# Antibody Fv variants against a bacterial trans-aconitate 2-methyltransferase

A surface of loops and strands poses a mixed chemical problem: backbone polar groups, charged side chains and small nonpolar patches lie side by side, and a binder must compensate for the water it displaces from each polar group. Here an antibody Fv faces such a site on a bacterial trans-aconitate 2-methyltransferase. All structures and binding outcomes are computed, and none has been confirmed by experiment.

Target sequence, possibly a single domain: MPIGTFVRSLLGPWERPISDIYRNIFINQADLTHQIHKWVNPEIILELGCGEGALTELLASAYPSSHIIGIDITPRVGRMFQGNLDHVRFEQKSIQEFVAETPQSVDLVVISDVMHHVPWSMHEEFLTYAGKSLKPNGYIVLKDWRKNNSPIHYLCYLLDLYITGDKVKHKTTEQFRDMIYKLFGKQSIILESTVRPWKNNIVFLIKISS

Starting Fv: VH: QVQLQESGPGLVKPSETLSLTCTVSGFSLSRYALHWVRQAPGKGLEWLGVILFDGKTHYNTPFTSRLTISVDTSKNQFSLKLSSVTAADTAVYYCARLRQMVFDHWGQGTLVTVSS VL: EIVLTQSPDFQSVTPKEKVTITCRASQSVTDFLHWYQQKPDQSPKLLIKHATILQSGIPSRFSGSGSGTDFTLTINSLEAEDAATYYCQQSLKYPYTFGQGTKLEIK

In silico complex, binder last:
């Protein structure tokens, strides 16, 4: 009997906390989208690690005149997207492949809830290529869980482990900031924010000079 | 199967209003915008405009004062009106579906002649 | 407004030869550049999307390349049915614009 199937059948006492986490993921994505909309007005948006298109739907609604490109290595890229399809496209490809084909082509790169699934040894390369996809003076919005001691951090970690099966390692805010400064310089972080409903998610708005 | 069909009068008098309808099937106008494109005889393709799902319109610069594009999703119809026509407006008029930033389906086109 | 300039305007070509058509944009369109084929008295037909991606059902002798401002449509072994007018088109900015067209005839 598959362990994943057995664990799901025993979710009864955990059903309310898991339902709250899924609802809060939507609230979290909506708040992120609302904050980005206050900061930048891009013509072309790249969502790096877009998955099946959940955040992409919110970006498309907030930026109806922008072109949105969602990329992910999953074959299920964009399959659950139910928004308007005329200015949104999905491609199964890596950021390295995207840059090889179309360098310096977008105004904003959004990276949301992706980095904790990427091995730490690859974080610098991943962000470097995200930067290479940008036009001069473009922006990266980087949002992810930060390591902290809050109870919600450990609950989210356990649910992510059980749902995805990934053993992931979270950076602290300082570790994220140090990496961004190394890659893009000390003046690159325009602002930092947290995303509702809990403060376990950190957002960086990063401006790429050159 | 995706289908687009333009319809309307083939002859319009100068200074009158050209009115065309594009009837669609095989997809929902709630998820796609349709565009109007025209081609004068022996000439190239000219983009006219679109109405987006939020009601915002974009018209090519020469037509901003004369062009009206509308949609009726309940009838699966996409409409064009071009006022104050001249002989220069004689063309084949196409409706086209934009999907993922490219025109993947075109109607057969309808010739409209403006006869002085 | 983004102006697309095709070259050549007209080309008469022997069957089985390689044909190259270029499209130059007045400013970068990144990969928002597409190619259409139009035969006499027919609607345009999508050939190449996003500069390089062959549309389903289009013969593999067609290919596209380029990004930014300079784009190329290639027909590697011309067939008689390829006699048509070819248009590039950008979808980055309103107003959307087409190239002036390249008419291809068979000798």
């Amino acid at each position: 009997m598959p362990i994943g199937t057995f664990v799901r059948s025993l979710l009864g006492p955990w059903e309310r906390p898991i339902s709250d986490i899924y609802r809060n993921i939507f609230i979290n994505q909506a708040d992120l989208t609302h904050q980005i909309h206050k900061w930048v007005n891009p013509e072309i948006i790249l969502e790096l690690g877009c998955g099946e298109g959940a955040l992409t739907e919110l970006l498309a609604s907030a930026y109806p005149s922008s072109h949105i490109i969602g990329i992910d290595i999953t074959p299920r890229v964009g399959r659950m997207f139910q928004g308007n399809l005329d200015h949104v496209r999905f491609e199964q490809k890596s950021i390295q492949e995207f840059v090889a084909e179309t360098p310096q082509s977008v105004d904003l790169v959004v990276i949301s809830d992706v980095m904790h699934h990427v091995p730490w040894s690859m974080h610098e390369e991943f962000l470097t290529y995200a930067g290479k996809s940008l036009k001069p003076n473009g922006y990266i919005v980087l949002k992810d869980w930060r390591k902290n001691n809050s109870p919600i951090h450990y609950l989210c970690y356990l649910l992510d482990l059980y749902i995805t099966g990934d053993k992931v390692k979270h950076k602290t805010t300082e570790q994220f900031r140090d990496m961004i400064y190394k890659l893009f310089g000390k003046q690159s972080i325009i602002l930092e924010s947290t995303v509702r409903p809990w403060k376990n998610n950190i957002v960086f708005l990063i401006k790429i000079s050159s | 199967q995706v289908q687009l069909q333009e319809s309307g009068p083939g002859l319009v008098k100068p200074s009158e209003t050209l009115s065309l309808t594009c009837t669609v099937s095989g997809f929902s106008l709630s998820r796609y915008a349709l565009h109007w494109v025209r081609q004068a005889p022996g000439k190239g393709l000219e983009w006219l405009g679109v109405i987006l799902f939020d009601g915002k319109t974009h018209y090519n610069t020469p037509f901003t004062s004369r062009l009206t594009i509308s949609v009726d999703t309940s009838k699966n119809q996409f409409s064009l009106k071009l006022s104050s026509v001249t002989a220069a407006d004689t063309a084949v008029y196409y409706c086209a579906r934009l999907r993922q930033m490219v025109f993947d389906h075109w109607g057969q086109g309808t010739l409209v002649t403006v006869s002085s | 407004e983004i102006v697309l300039t095709q070259s050549p305007d007209f080309q008469s070509v022997t069957p089985k030869e390689k044909v190259t058509i270029t499209c130059r944009a007045s400013q970068s369109v990144t990969d928002f550049l597409h190619w259409y084929q139009q035969k006499p008295d027919q609607s345009p037909k999508l050939l190449i999307k996003h500069a390089t991606i062959l549309q389903s059902g289009i013969p593999s002798r067609f290919s596209g390349s380029g990004s930014g401002t300079d784009f190329t449509l290639t027909i590697n072994s011309l067939e008689a049915e390829d006699a048509a007018t070819y248009y590039c088109q950008q979808s980055l900015k309103y107003p959307y614009t087409f190239g002036q067209g390249t008419k291809l005839e068979i000798k």

Numbering is sequential along each chain. Binder residues are labelled heavy or light, and unlabelled residues belong to the target.

## Trial 1: heavy arginine 31 to threonine

Introducing threonine in place of heavy Arg31 greatly decreases predicted affinity relative to the starting design. In CDR-H1, the arginine hydrogen-bonds to the backbone of target Phe81 and Gly83 and rests against Gln82 and Leu85. The variant cannot be placed reliably, but threonine is probably too short to replace these contacts.

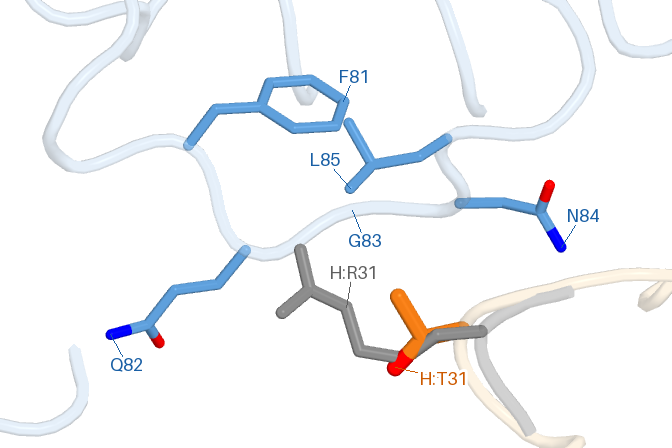
Heavy arginine 31 to threonine, with the old side chain gray, the new one orange and target Phe81 through Leu85 blue. Dashes in these pictures mark polar contacts in a single prediction; the description keeps to bonds found in a majority of the models.

## Trial 2: light lysine 93 to phenylalanine

With phenylalanine replacing light Lys93, the binder's hold is expected to loosen. This CDR-L3 lysine only grazes target Glu43 and His67, and the variant's geometry is uncertain. Losing a positive charge near Glu43 may account for the decline.

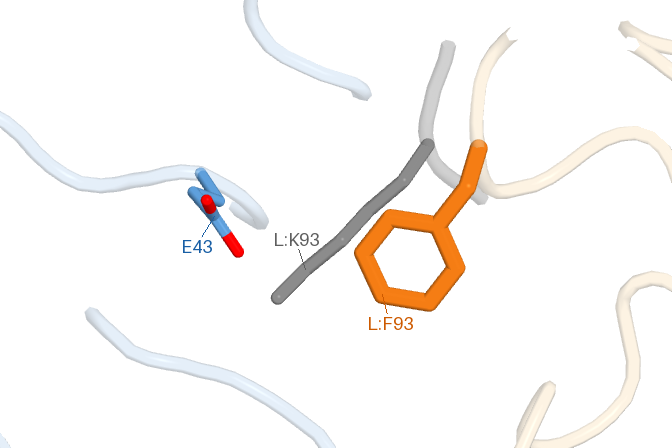
Light lysine 93 to phenylalanine, beside target Glu43.

## Trial 3: heavy leucine 98 to arginine and light leucine 92 to serine

The variant carrying heavy Arg98 and light Ser92 is predicted to associate far less readily than the starting design. Originally, heavy Leu98 in CDR-H3 lies against target Asp86, while light Leu92 in CDR-L3 contacts Ile44 and hydrogen-bonds through its backbone to His67. Disrupted packing is plausible, but no dependable model emerges and the two effects cannot be separated.

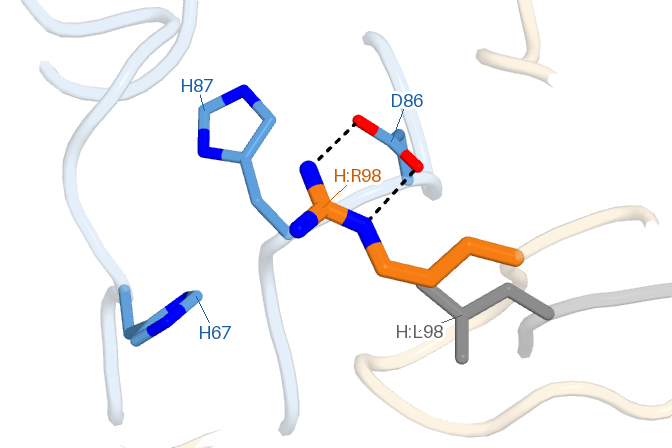
Heavy leucine 98 to arginine, with target His67, Asp86 and His87.

## Trial 4: heavy arginine 31 to serine

For the heavy Ser31 variant, computed affinity falls sharply, and the binding geometry is unresolved. Serine can donate a hydrogen bond, but presumably cannot reach the target backbone at Phe81 and Gly83 as arginine does.

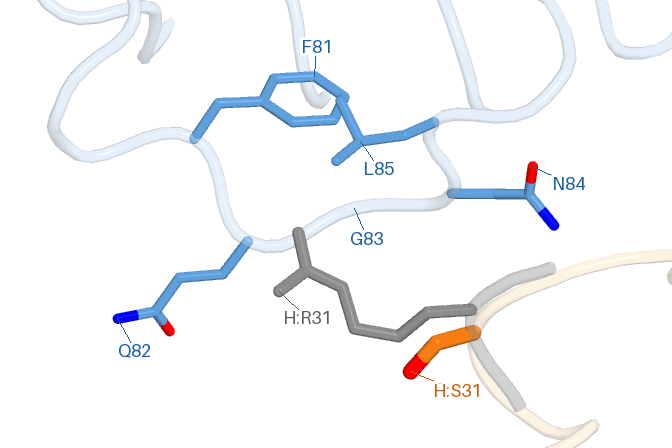
Heavy arginine 31 to serine, beside target Phe81 through Leu85.

## Trial 5: light phenylalanine 32 to leucine

The light Leu32 variant's predicted affinity sinks below that of the starting design. The original CDR-L1 ring sits against target Ile44, His67 and Arg89. Leucine remains nonpolar but may cover this patch less well than a flat ring, although no trustworthy structure is available to check this.

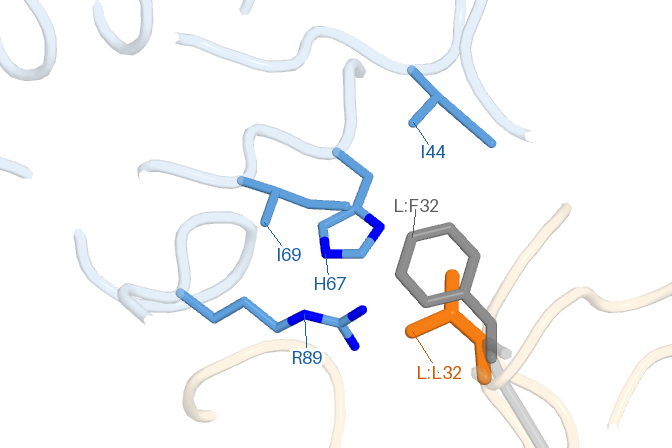
Light phenylalanine 32 to leucine, with target Ile44, His67, Ile69 and Arg89.

## Trial 6: heavy tyrosine 32 to leucine and light lysine 93 to isoleucine

Introducing heavy Leu32 and light Ile93 greatly decreases predicted affinity. The pair removes a CDR-H1 ring that contacts target Leu85 and a positive charge near Glu43. Either loss could contribute, and the new contacts cannot be modelled with confidence.

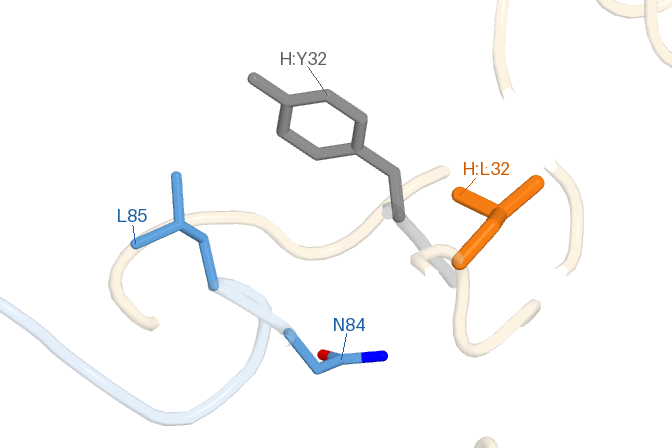
Heavy tyrosine 32 to leucine, with target Asn84 and Leu85.

## Trial 7: heavy arginine 31 to glutamate

When glutamate replaces heavy Arg31, the binder's hold is expected to loosen severely. The variant's placement is uncertain, but a charged carboxylate cannot donate hydrogen bonds to backbone carbonyls, so the links to target Phe81 and Gly83 are probably lost.

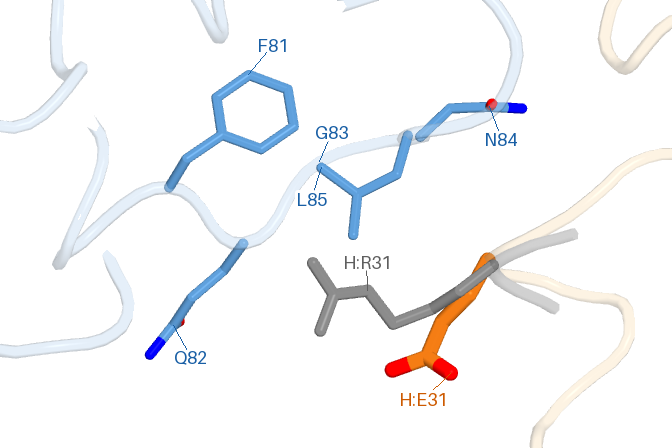
Heavy arginine 31 to glutamate, beside target Phe81 through Leu85.

## Trial 8: heavy arginine 31 to glycine

The heavy Gly31 variant is predicted to associate much less readily and yields no reliable complex. Glycine offers the target loop no side chain. Together with threonine, serine and glutamate, it suggests that this position benefits from a long hydrogen-bond donor. The starting Fv remains the best design so far.

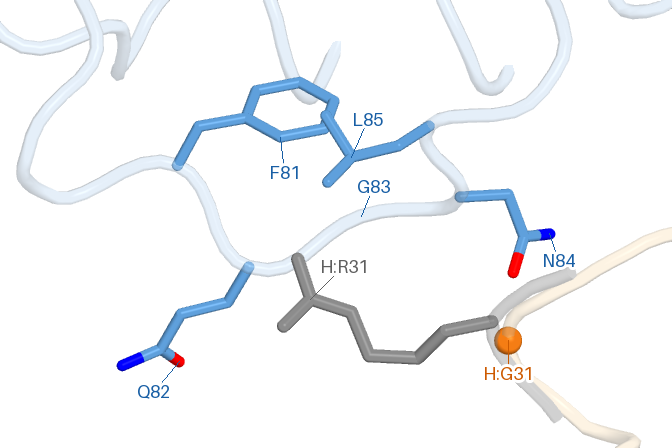
Heavy arginine 31 to glycine, beside target Phe81 through Leu85.

## Trial 9: heavy methionine 101 to glutamine

For the heavy Gln101 variant, computed affinity increases greatly, and the mutation is carried forward. The CDR-H3 methionine nestles against target His67, His87 and Val88. Glutamine keeps the main-chain hydrogen bond with Asp86, lies against His87 and Arg89, and adds hydrogen bonds to Arg89 and the backbone of Ile68 and His87.

Its amide likely satisfies polar groups that the similarly sized methionine merely covers. Nearby, heavy Gln100 gains a hydrogen bond to the Phe90 backbone, while heavy Arg31 loses its packing against Leu85.

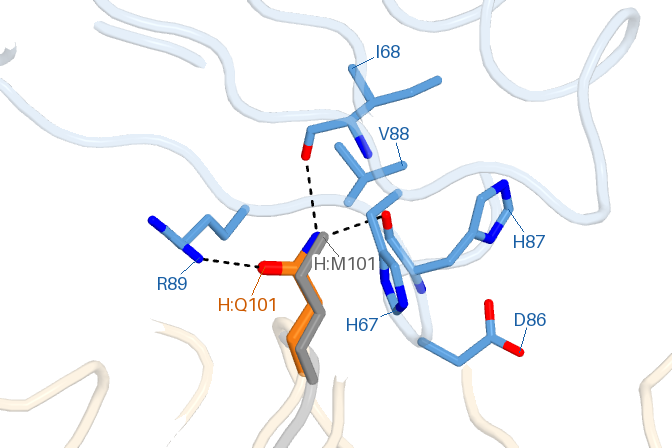
Heavy methionine 101 to glutamine, with target His67, Ile68 and Asp86 through Arg89.

## Trial 10: light threonine 30 to asparagine and light histidine 50 to asparagine

With asparagine at both light 30 and light 50, the predicted hold loosens relative to the best design so far. In CDR-L1, light Asn30 exchanges packing against target Ser105 for a hydrogen bond to its backbone. In CDR-L2, light Asn50 still touches Arg89 but lacks the histidine's hydrogen bond to it. That loss may outweigh the gains, which include contact between light Tyr94 and His87, though neither mutation is tested alone.

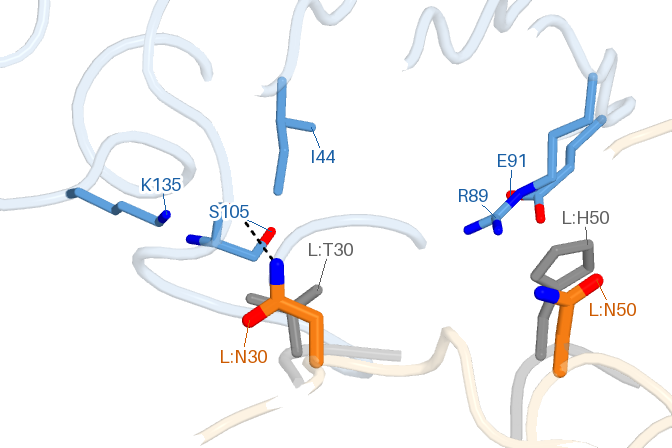
Light threonine 30 to asparagine and light histidine 50 to asparagine, with target Ile44, Arg89, Glu91, Ser105 and Lys135.

## Trial 11: heavy arginine 99 to serine

The heavy Ser99 variant's predicted affinity rises above that of the best design so far, and the mutation is kept. Both arginine and serine at this CDR-H3 position make only marginal contact with target Leu85, so the contacts do not explain the gain.

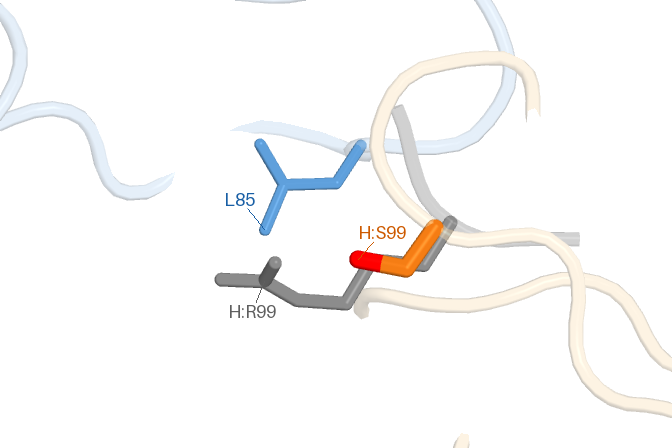
Heavy arginine 99 to serine, near target Leu85.

## Trial 12: heavy leucine 52 to arginine and heavy phenylalanine 53 to glycine

Introducing heavy Arg52 and heavy Gly53 into CDR-H2 increases predicted affinity, and both are retained. Where the leucine only brushes target Asp86, arginine forms a salt bridge with it and hydrogen-bonds to the Pro64 backbone. Heavy 53 stays peripheral, skimming Asn84 before and Asp86 after.

Heavy Arg31 also gains hydrogen bonds with the Gln82 and Asp86 backbones, and heavy Gln100 settles against Leu85. The new charge pair is a plausible cause, but the contribution of the flexible glycine cannot be separated from it.

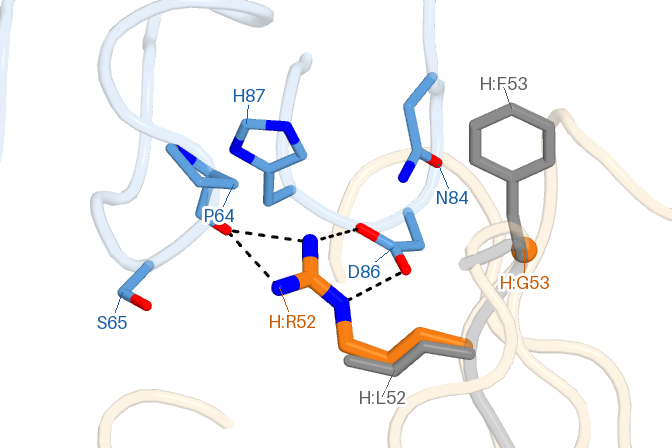
Heavy leucine 52 to arginine and heavy phenylalanine 53 to glycine, with target Pro64, Ser65, Asn84, Asp86 and His87.

## Trial 13: light phenylalanine 32 to tryptophan

The light Trp32 variant is predicted to associate far less readily than the best design so far. Tryptophan keeps the phenylalanine's contacts with target His67 and Ile69 and adds Arg89. However, heavy Gln101 loses its hydrogen bonds to the Ile68 and His87 backbones, and heavy Arg31 loses its main-chain bond with Asp86. The larger ring may shift the interface, at a cost that new contacts from heavy Gln101 to His67 and heavy Gln100 to Val88 do not repay.

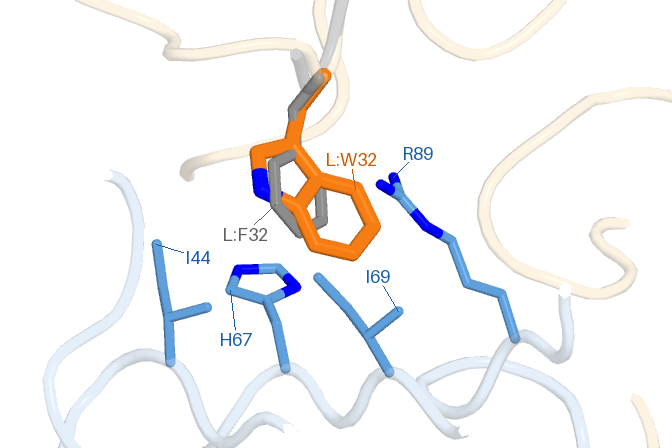
Light phenylalanine 32 to tryptophan, with target Ile44, His67, Ile69 and Arg89.

## Trial 14: heavy arginine 31 to glycine and heavy glycine 53 to isoleucine

For the variant with heavy Gly31 and heavy Ile53, computed affinity decreases. Of the arginine's network along target Phe81 through Asp86, only the main-chain bond with Leu85 survives. Isoleucine adds packing against Asn84, but heavy Gln100 loses packing against Leu85 and heavy Gln101 its main-chain bond with Asp86. The earlier single mutations make arginine removal the likelier cause.

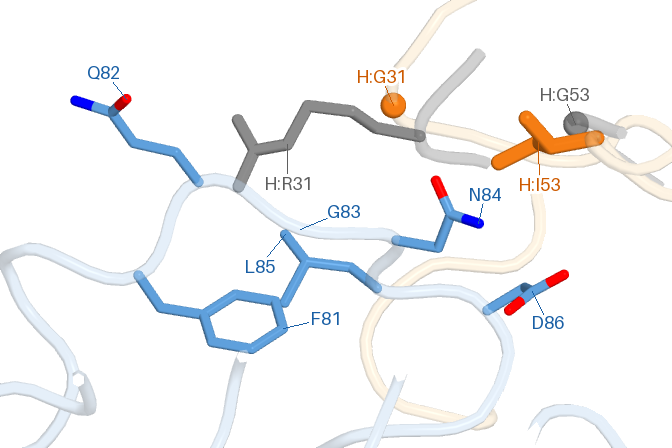
Heavy arginine 31 to glycine and heavy glycine 53 to isoleucine, beside target Phe81 through Asp86.

## Trial 15: heavy glutamine 100 to isoleucine and light phenylalanine 32 to tyrosine

With heavy Ile100 and light Tyr32, predicted affinity sinks far below that of the best design so far. Isoleucine keeps the main-chain bond with target Leu85 and contact with Arg89, but has no side-chain amide to bond to Phe90. Tyrosine retains His67 and loses Ile69. Heavy Gln101 gains a bond to His67 but loses those to Ile68 and Asp86, and heavy Arg31 also loses its Asp86 bond. Either mutation could be disturbing this network.

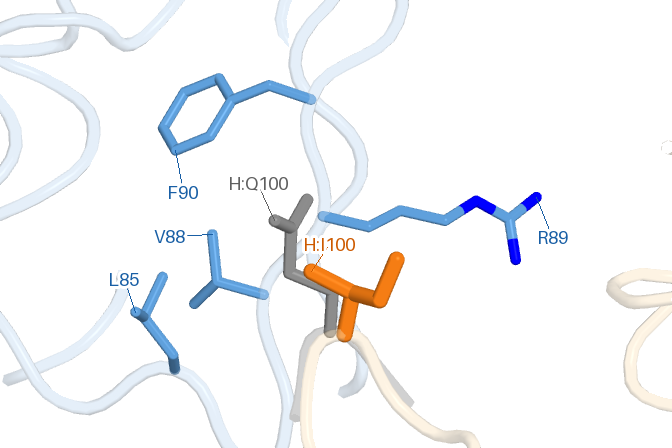
Heavy glutamine 100 to isoleucine, with target Leu85, Val88, Arg89 and Phe90.

## The final design and the site's preferences

The best design overall comes from trial 12 and is predicted to bind far better than the start, with a confidently modelled interface. Its mutations all lie in the heavy chain: leucine 52 to arginine, phenylalanine 53 to glycine, arginine 99 to serine and methionine 101 to glutamine.

Final Fv: VH: QVQLQESGPGLVKPSETLSLTCTVSGFSLSRYALHWVRQAPGKGLEWLGVIRGDGKTHYNTPFTSRLTISVDTSKNQFSLKLSSVTAADTAVYYCARLSQQVFDHWGQGTLVTVSS VL: EIVLTQSPDFQSVTPKEKVTITCRASQSVTDFLHWYQQKPDQSPKLLIKHATILQSGIPSRFSGSGSGTDFTLTINSLEAEDAATYYCQQSLKYPYTFGQGTKLEIK

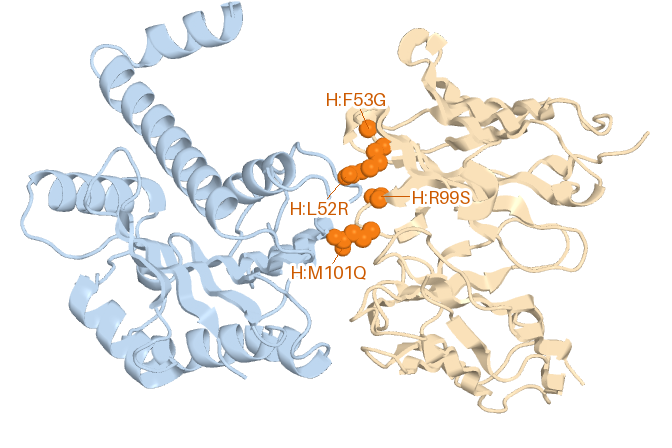
The final complex, with the target pale blue, the binder pale orange and side chains that differ from the start as orange spheres.

The predictions favor long polar side chains that reach the target's backbone: arginine at heavy 31, glutamine at heavy 101 and, less certainly, glutamine at heavy 100. They also favor heavy Arg52 opposite Asp86, together with heavy Gly53, and serine over arginine at heavy 99.

On the light chain, they favor phenylalanine at 32, against His67 and Ile69, and lysine at 93, which forms a salt bridge with Glu43 in the final model. Light Asp31 and light His50 supply polar partners for Arg89. The changes to avoid, on these predictions, are short or acidic residues at heavy 31, smaller or bulkier ones at light 32, nonpolar ones at light 93, and extra packing gained at the expense of hydrogen bonds to the target's backbone.